A methionine on one strand of the target lay within reach of two heavy-chain loops of the starting antibody Fv. The target was a bacterial SH3 domain from Lachnospiraceae.

Target sequence: MSEERKENQSVQTAASDTKNENIKILGVIESCGYLRVRKEPNKEADVIATIPVGTMVELVNDEVIDGFYAVHIEAGDGYCMADYIHITYPEKE

Starting Fv: VH: QVQLVQSGAEVKKPGSSVKVSCKASGGTFSIFAIHWVRQAPGQGLEWIGRILAFFDLTNYNQKFKGRATITADKSTSTAYMELSSLRSEDTAVYYCAKSGQPSSFYFDYWGQGTLVTVSS VL: QIQLTQSPSSLSASVGDRVTITCSASSSFNPLYWYQQKPGKAPKAWIYYTSKLQSGVPSRFSGSGSGTDYTLTISSLQPEDFATYYCQQQYGLLATFGGGTKVEIK

Predicted complex (target, then binder):
Amino acid sequence: MSEERKENQSVQTAASDTKNENIKILGVIESCGYLRVRKEPNKEADVIATIPVGTMVELVNDEVIDGFYAVHIEAGDGYCMADYIHITYPEKE
Amino acid sequence: QVQLVQSGAEVKKPGSSVKVSCKASGGTFSIFAIHWVRQAPGQGLEWIGRILAFFDLTNYNQKFKGRATITADKSTSTAYMELSSLRSEDTAVYYCAKSGQPSSFYFDYWGQGTLVTVSS
Amino acid sequence: QIQLTQSPSSLSASVGDRVTITCSASSSFNPLYWYQQKPGKAPKAWIYYTSKLQSGVPSRFSGSGSGTDYTLTISSLQPEDFATYYCQQQYGLLATFGGGTKVEIK
Repeated sequence: MSEERKENQSVQTAASDTKNENIKILGVIESCGYLRVRKEPNKEADVIATIPVGTMVELVNDEVIDGFYAVHIEAGDGYCMADYIHITYPEKE
Repeated sequence: QVQLVQSGAEVKKPGSSVKVSCKASGGTFSIFAIHWVRQAPGQGLEWIGRILAFFDLTNYNQKFKGRATITADKSTSTAYMELSSLRSEDTAVYYCAKSGQPSSFYFDYWGQGTLVTVSS
Repeated sequence: QIQLTQSPSSLSASVGDRVTITCSASSSFNPLYWYQQKPGKAPKAWIYYTSKLQSGVPSRFSGSGSGTDYTLTISSLQPEDFATYYCQQQYGLLATFGGGTKVEIK
């Protein structure tokens, strides 16, 4: 069984469209033990969840708002500092 | 609608290995997080580990580290769990389960289970 | 190391009874999940994010709790509710299940 390319970014650069079920933007959490998800795109906003290093999170889109990406989590949409997220674009089969 | 279909029951001798498959249909397998959970007869659920299919990134319950190996084949939409050095206490039903959000450990879809019996 | 203490381990109840199952977690900040399992079948997703019902779960089920103490309540037990219920929590990249609560016919 061959392994996936663990060090590579997404092999696609195309931005996802609005159909989350078919094409999604995924963020890989890097460089910290956990990443805070905030209510608003600023460092003073309430934290609604945390995401551990070594997992991924679905992005709403690839736009950076005040240094944050918008993300989808179970708690609802929130914002994570972009500095700790590496974007990848999974292929639609 | 996601469906997870597992390989059939296995009878194994102590010291051998078993490899259980979990084929997904519906949804986009490459963005799935696939988890493995087992249940010994008459007992509760025990989490074994997880794979993020896109990156082949795994995490294991420390109890199984060194014995369990979880893999995924995106071309066939199939995840695998191999357990080596089998003992009688490894007799259990082995389930695969998925979370559609890789950061979440809520298991919204489950496979039907695979009985692995370890006996001499 | 996360521990989930689920109680009671079993209970007997009659149709129409109010049933409450508890789950005590050693960690806060993480939502708690519930699964229903019937004999010979895989677990089913039942309650997520502490209190949200999975699609298709009857409204007689509810979940509540915060911090370390969580409950699953069935307001009026029905014949199809006799099953084993498991709580589960995520801690980092690890998952832990409670020991289960078997709900039986009295």

Every structure and outcome described here was computed, and none rests on a measurement of affinity. Antibody residues are marked HC (heavy chain) or LC (light chain) and numbered sequentially along each chain; unmarked residues belong to the target.

In the starting model, that methionine, Met56, touched HC Leu52 and HC Phe55 of CDR-H2 and HC Pro102 of CDR-H3, and its backbone was hydrogen-bonded to that of HC Ser103. On a target loop, Glu74 accepted hydrogen bonds from both chains.

## LC L93I

The CDR-L3 mutation LC L93I was predicted to be neutral. The leucine had rested against Pro52 and Gly54, whereas isoleucine reached only Gly54. Elsewhere, HC Thr28 picked up Glu91 and HC Phe54 met Leu26. The Pro52 contact may have been worth little, or these gains may have offset its loss. Leucine was retained.

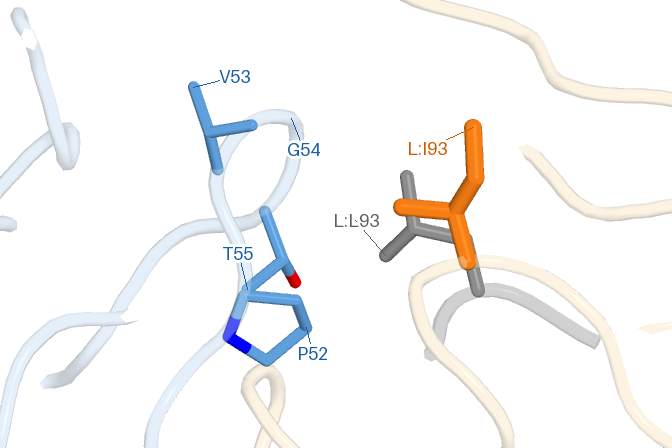
LC L93I beside Pro52 and Gly54, with the old side chain in gray, the new one in orange and target residues in blue. Throughout, dashed lines are the polar contacts of just the one model drawn; the text follows the consensus of the predictions, so the two can differ.

## HC Q101W

With HC Q101W, in CDR-H3, the modelled interface improved. Glutamine had lain against Ile73 and donated a hydrogen bond to the Glu74 backbone. Tryptophan gave up that bond but packed against both residues, while HC Ser104 lost its packing with Glu74 and HC Phe54 gained contact with Leu26. The broad indole ring probably covered this loop better than a slender amide could. The mutant became the parent sequence.

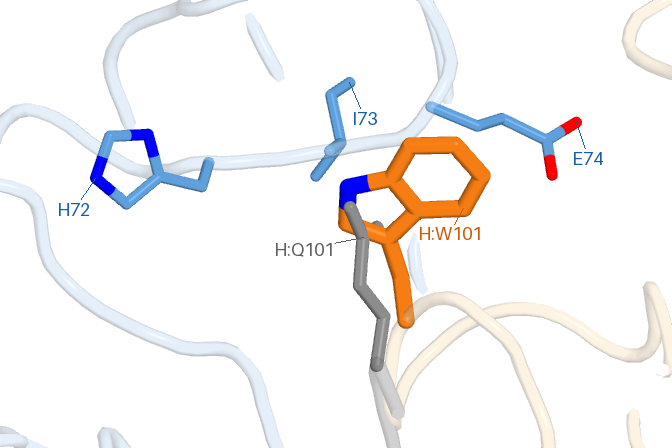
HC Q101W with the target's His72, Ile73 and Glu74.

## HC W101D

Predicted binding was far weaker after HC W101D. Where tryptophan had covered Ile73 and Glu74, the aspartate mutant could not be placed reliably on the target. Loss of the ring and a new negative charge near Glu74 were both plausible causes, and the parent sequence kept tryptophan.

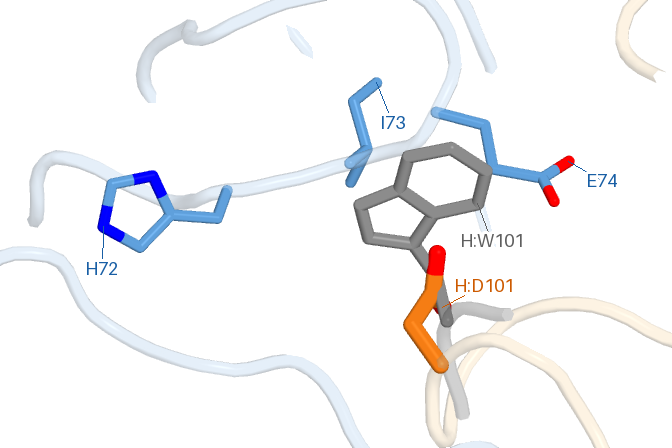
HC W101D next to the segment from His72 to Glu74.

## HC P102K

At the adjacent CDR-H3 position, HC P102K was predicted to be highly deleterious. Proline had sat against Met56, with its backbone hydrogen-bonded to Thr55. The lysine mutant yielded no trustworthy arrangement of the complex, perhaps because a long, charged side chain fitted poorly beside the methionine, or because the loop needed the rigidity of proline. The mutation was discarded.

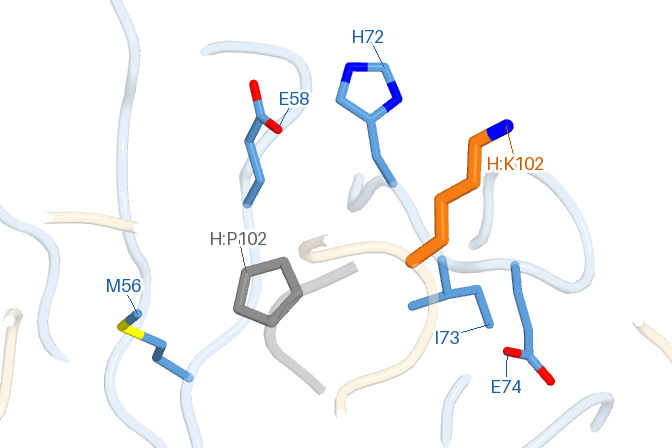
HC P102K laid onto the earlier design's pose, near Met56, Glu58, Ile73 and Glu74.

## HC T28Y

HC T28Y, in CDR-H1, was predicted to strengthen binding greatly. Threonine had engaged only Glu91, through packing and a hydrogen bond. Tyrosine lay against Asn20, Glu21 and Ile23 as well as Glu91 and Lys92, and formed hydrogen bonds to the backbone of Asn22 and Ile23.

The Fv also shifted on the target. HC Val2 met Asn20, and the backbones of HC Phe29 and HC Ser30 bonded to Glu93, while HC Ile31 left Lys24 and Pro90 and HC Leu52 left Thr55. A long aromatic side chain with a polar tip appeared well suited to bridging the target's N-terminal and C-terminal stretches. This mutant became the parent sequence.

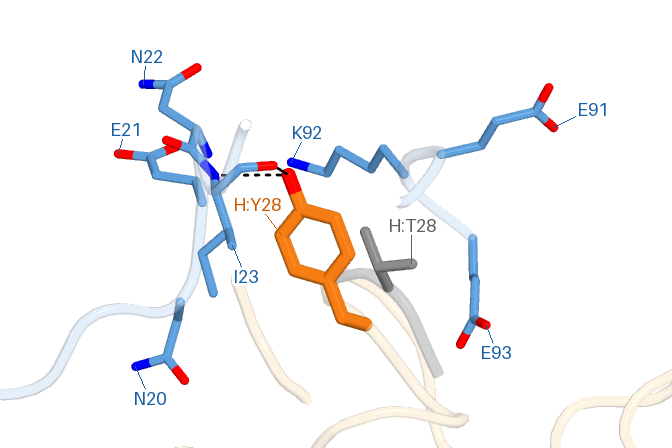
HC T28Y among Asn20 to Ile23 and Glu91 to Glu93, with the old binder laid onto the new pose.

## HC Y28K

The modelled interface deteriorated sharply with HC Y28K. Lysine formed a salt bridge with Glu91 but made none of the tyrosine's contacts from Asn20 to Ile23. The Fv moved again, parting HC Val2 from Asn20 and breaking the CDR-H1 backbone bonds to Glu93, although HC Ile31 regained Pro90 and HC Pro102 bonded to Thr55. Charge pairing seemed a poor substitute for the ring and its hydroxyl, so tyrosine stayed.

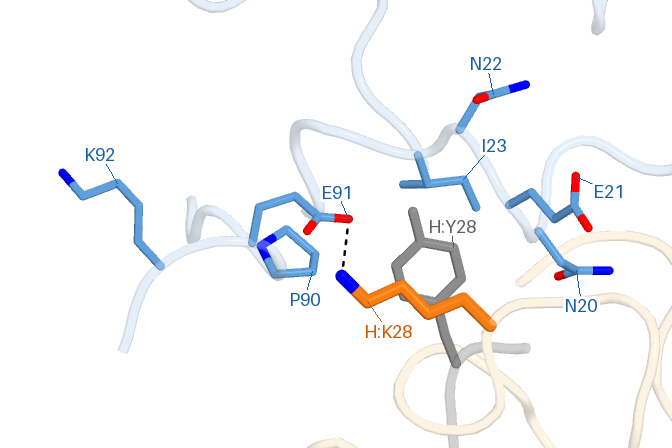
HC Y28K with Asn20 to Ile23 and Pro90 to Lys92.

## HC F55L

In CDR-H2, HC F55L was expected to help. Leucine touched Val28 and Met56 just as phenylalanine had, so the local contacts did not explain the gain. The differences lay further away: HC Phe32 settled against Lys19 and Asn20, and HC Gly100 formed a main-chain hydrogen bond with Lys19, while HC Tyr28 lost its bond to Asn22 and its packing with Glu91. A smaller hydrophobic residue may have let the Fv sit closer to the N-terminal stretch. The mutation joined HC Q101W and HC T28Y in the parent sequence.

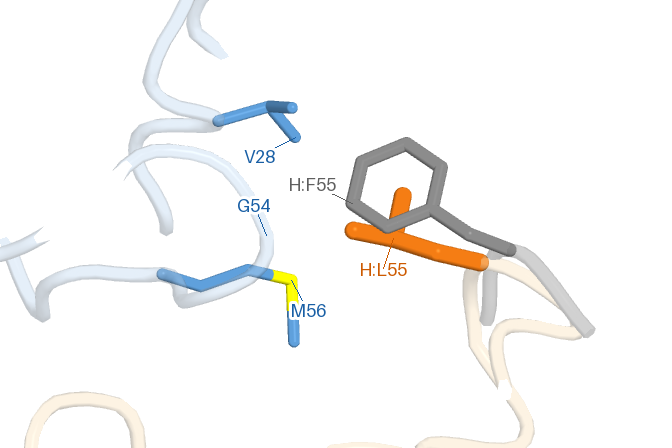
HC F55L beside Val28, Gly54 and Met56.

## HC P102I

HC P102I was predicted to weaken binding severely. In the parent sequence, the proline now packed against Leu26 and Met56 and shared a main-chain hydrogen bond with Met56. With isoleucine, no dependable binding geometry emerged. Since this replacement was nonpolar, charge alone was unlikely to account for the sensitivity of the position, and proline was kept.

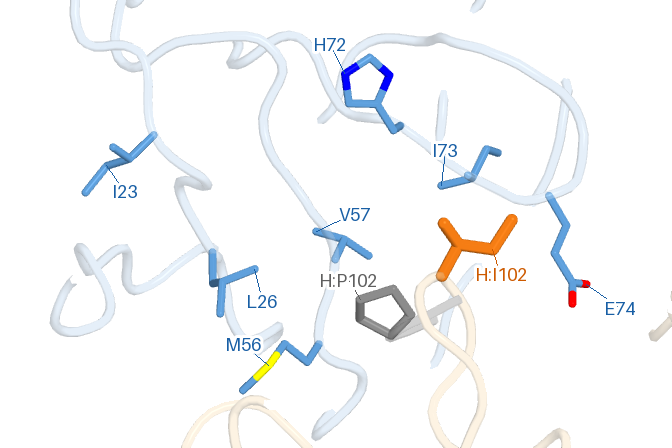
HC P102I amid target residues including Ile23, Leu26, Met56 and Ile73.

## LC K52F

Predicted binding was essentially unchanged by LC K52F in CDR-L2. Lysine had donated hydrogen bonds to the backbone of Glu74 and Ala75, whereas phenylalanine only grazed those residues and Thr13. HC Phe32 also lost Lys19, and the LC Ser55 backbone released Asp17. The lysine's bonds apparently contributed little, as is common where water competes for the same groups. The mutation was not carried forward.

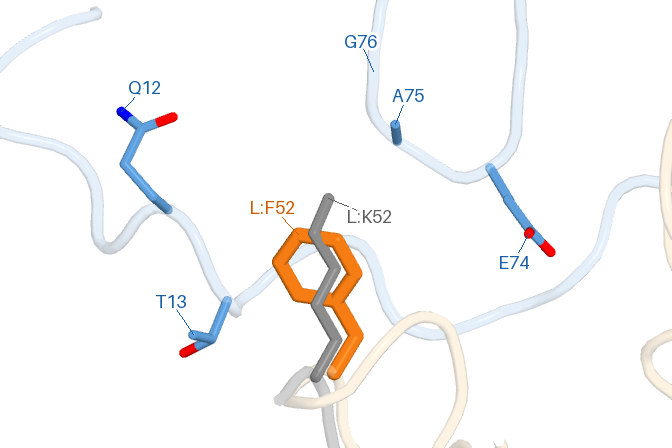
LC K52F near Thr13, Glu74, Ala75 and Gly76.

## LC Q54R

LC Q54R, in the same loop, was expected neither to help nor to hurt. Glutamine and arginine each made only glancing contact with Asp17, and the added positive charge produced no salt bridge. Neighbouring LC Ser55 lost a hydrogen bond to that aspartate. The position seemed peripheral, and the parent sequence stood.

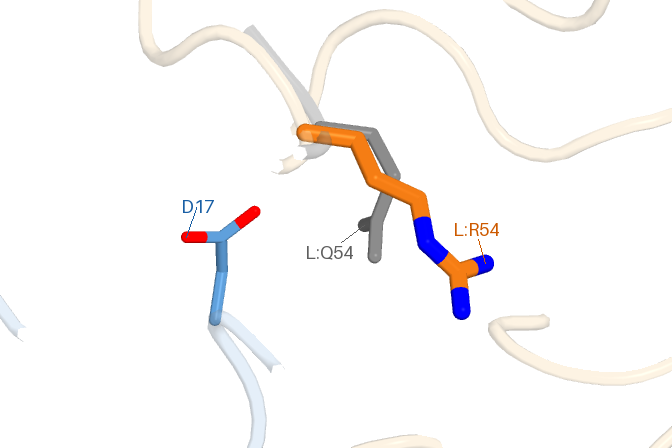
LC Q54R and the target's Asp17.

## HC P102V

With HC P102V, the modelled interface deteriorated drastically. Valine is close to proline in size and might have preserved the packing with Leu26 and Met56, yet the mutant's position on the target was left uncertain. This suggested that the proline ring mattered for its restraint on the CDR-H3 backbone, which valine cannot supply. Proline remained.

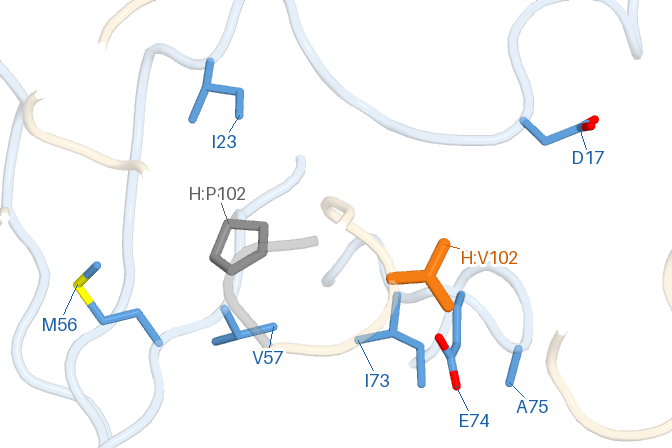
HC P102V superimposed on the earlier design's pose, with Ile23, Met56, Val57 and Ile73.

## HC P102F

The aromatic substitution HC P102F was expected to hurt a great deal. No credible complex was obtained, so the fate of the proline's contacts with Leu26 and Met56 could not be read. Bulk may have added to the problem, but the feature shared by all four replacements was loss of the cyclic backbone constraint. The parent sequence was unchanged.

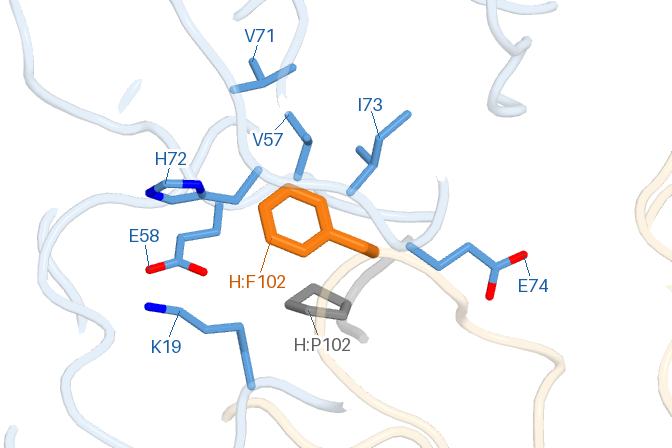
HC P102F placed on the earlier design's pose, near Lys19, Val57, Glu58 and Val71 to Glu74.

## HC L55N

For HC L55N, predicted binding was much weaker. Leucine had covered Val28 and Met56, but asparagine held no consistent contact with the target. The Fv shifted, bringing HC Phe54 onto Val28, while HC Val2 lost Asn20 and HC Tyr28 lost Asn20 and Glu21. Because asparagine resembles leucine in size, its polarity was the likely mismatch with a patch that both leucine and phenylalanine had occupied. Leucine was retained.

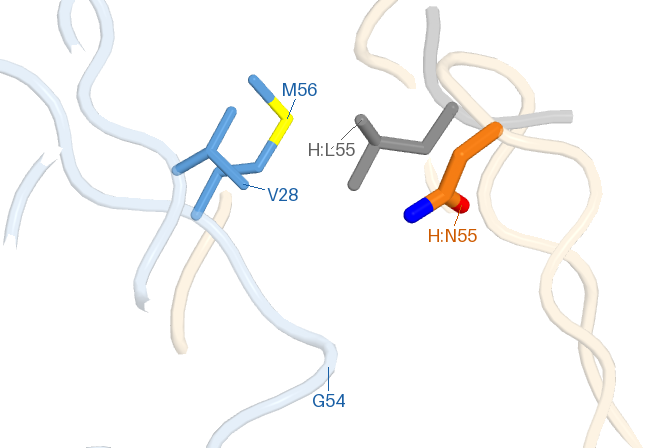
HC L55N with Val28, Gly54 and Met56.

## HC S103W

HC S103W, in CDR-H3, was predicted to be deleterious. Tryptophan preserved the serine's contact with Ile51 and its main-chain bond to Met56, and also reached Val57, His72 and Ile73. However, HC Trp101 lost its own contact with Ile73. The two large rings may have competed for the same surface, so that touching more of the target from one position came at a cost to another. Serine stayed.

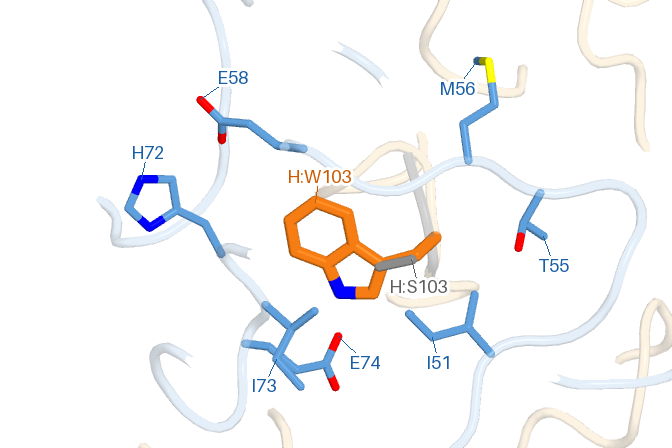
HC S103W among Ile51, Met56, His72 and Ile73.

## HC S104T

The conservative CDR-H3 mutation HC S104T was predicted to be neutral. The serine's hydrogen bond to Glu74 gave way to packing against the same residue, and HC Tyr28 lost contact with Asn20. The added methyl group may have roughly compensated for the missing bond. The mutation was not adopted.

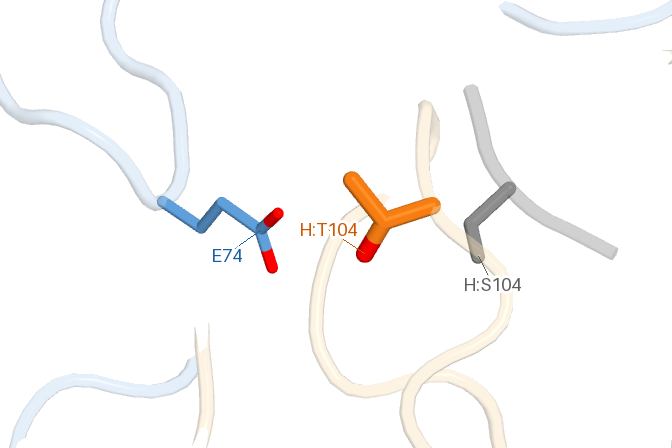
HC S104T beside Glu74.

## The preferred sequence and its interface

The best design overall carried HC T28Y, HC F55L and HC Q101W, and its predicted binding was far stronger than that of the starting Fv.

Final Fv: VH: QVQLVQSGAEVKKPGSSVKVSCKASGGYFSIFAIHWVRQAPGQGLEWIGRILAFLDLTNYNQKFKGRATITADKSTSTAYMELSSLRSEDTAVYYCAKSGWPSSFYFDYWGQGTLVTVSS VL: QIQLTQSPSSLSASVGDRVTITCSASSSFNPLYWYQQKPGKAPKAWIYYTSKLQSGVPSRFSGSGSGTDYTLTISSLQPEDFATYYCQQQYGLLATFGGGTKVEIK

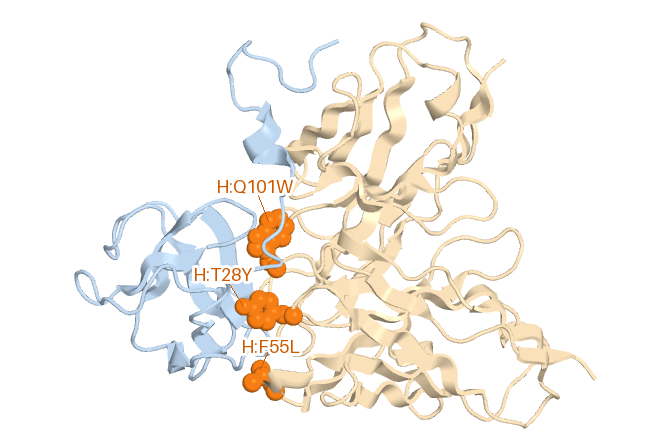
The whole final complex, with the target in pale blue, the binder in pale orange and side chains that differ from the start as orange spheres.

The predictions favored an interface built around Met56 and carried mainly by the heavy chain. At its centre, HC Pro102 and HC Ser103 paired with the Met56 backbone, with proline preferred to every alternative tried and the small serine preferred to tryptophan. A hydrophobic side chain at HC position 55, leucine more than phenylalanine, suited Val28 and Met56. Large aromatic residues were favored on the target's loops: HC Trp101 spanned Asp17 to Lys19 together with Ile73 and Glu74, and HC Tyr28 linked Asn20, Glu21 and Ile23 with Glu93.

The mutations tried at LC positions 52, 54 and 93 and HC position 104 made little predicted difference. The models argued against replacing HC Pro102, placing a polar amide at HC position 55, crowding HC position 103, or exchanging the aromatic residues at HC positions 28 and 101 for charged ones, even where a salt bridge could form.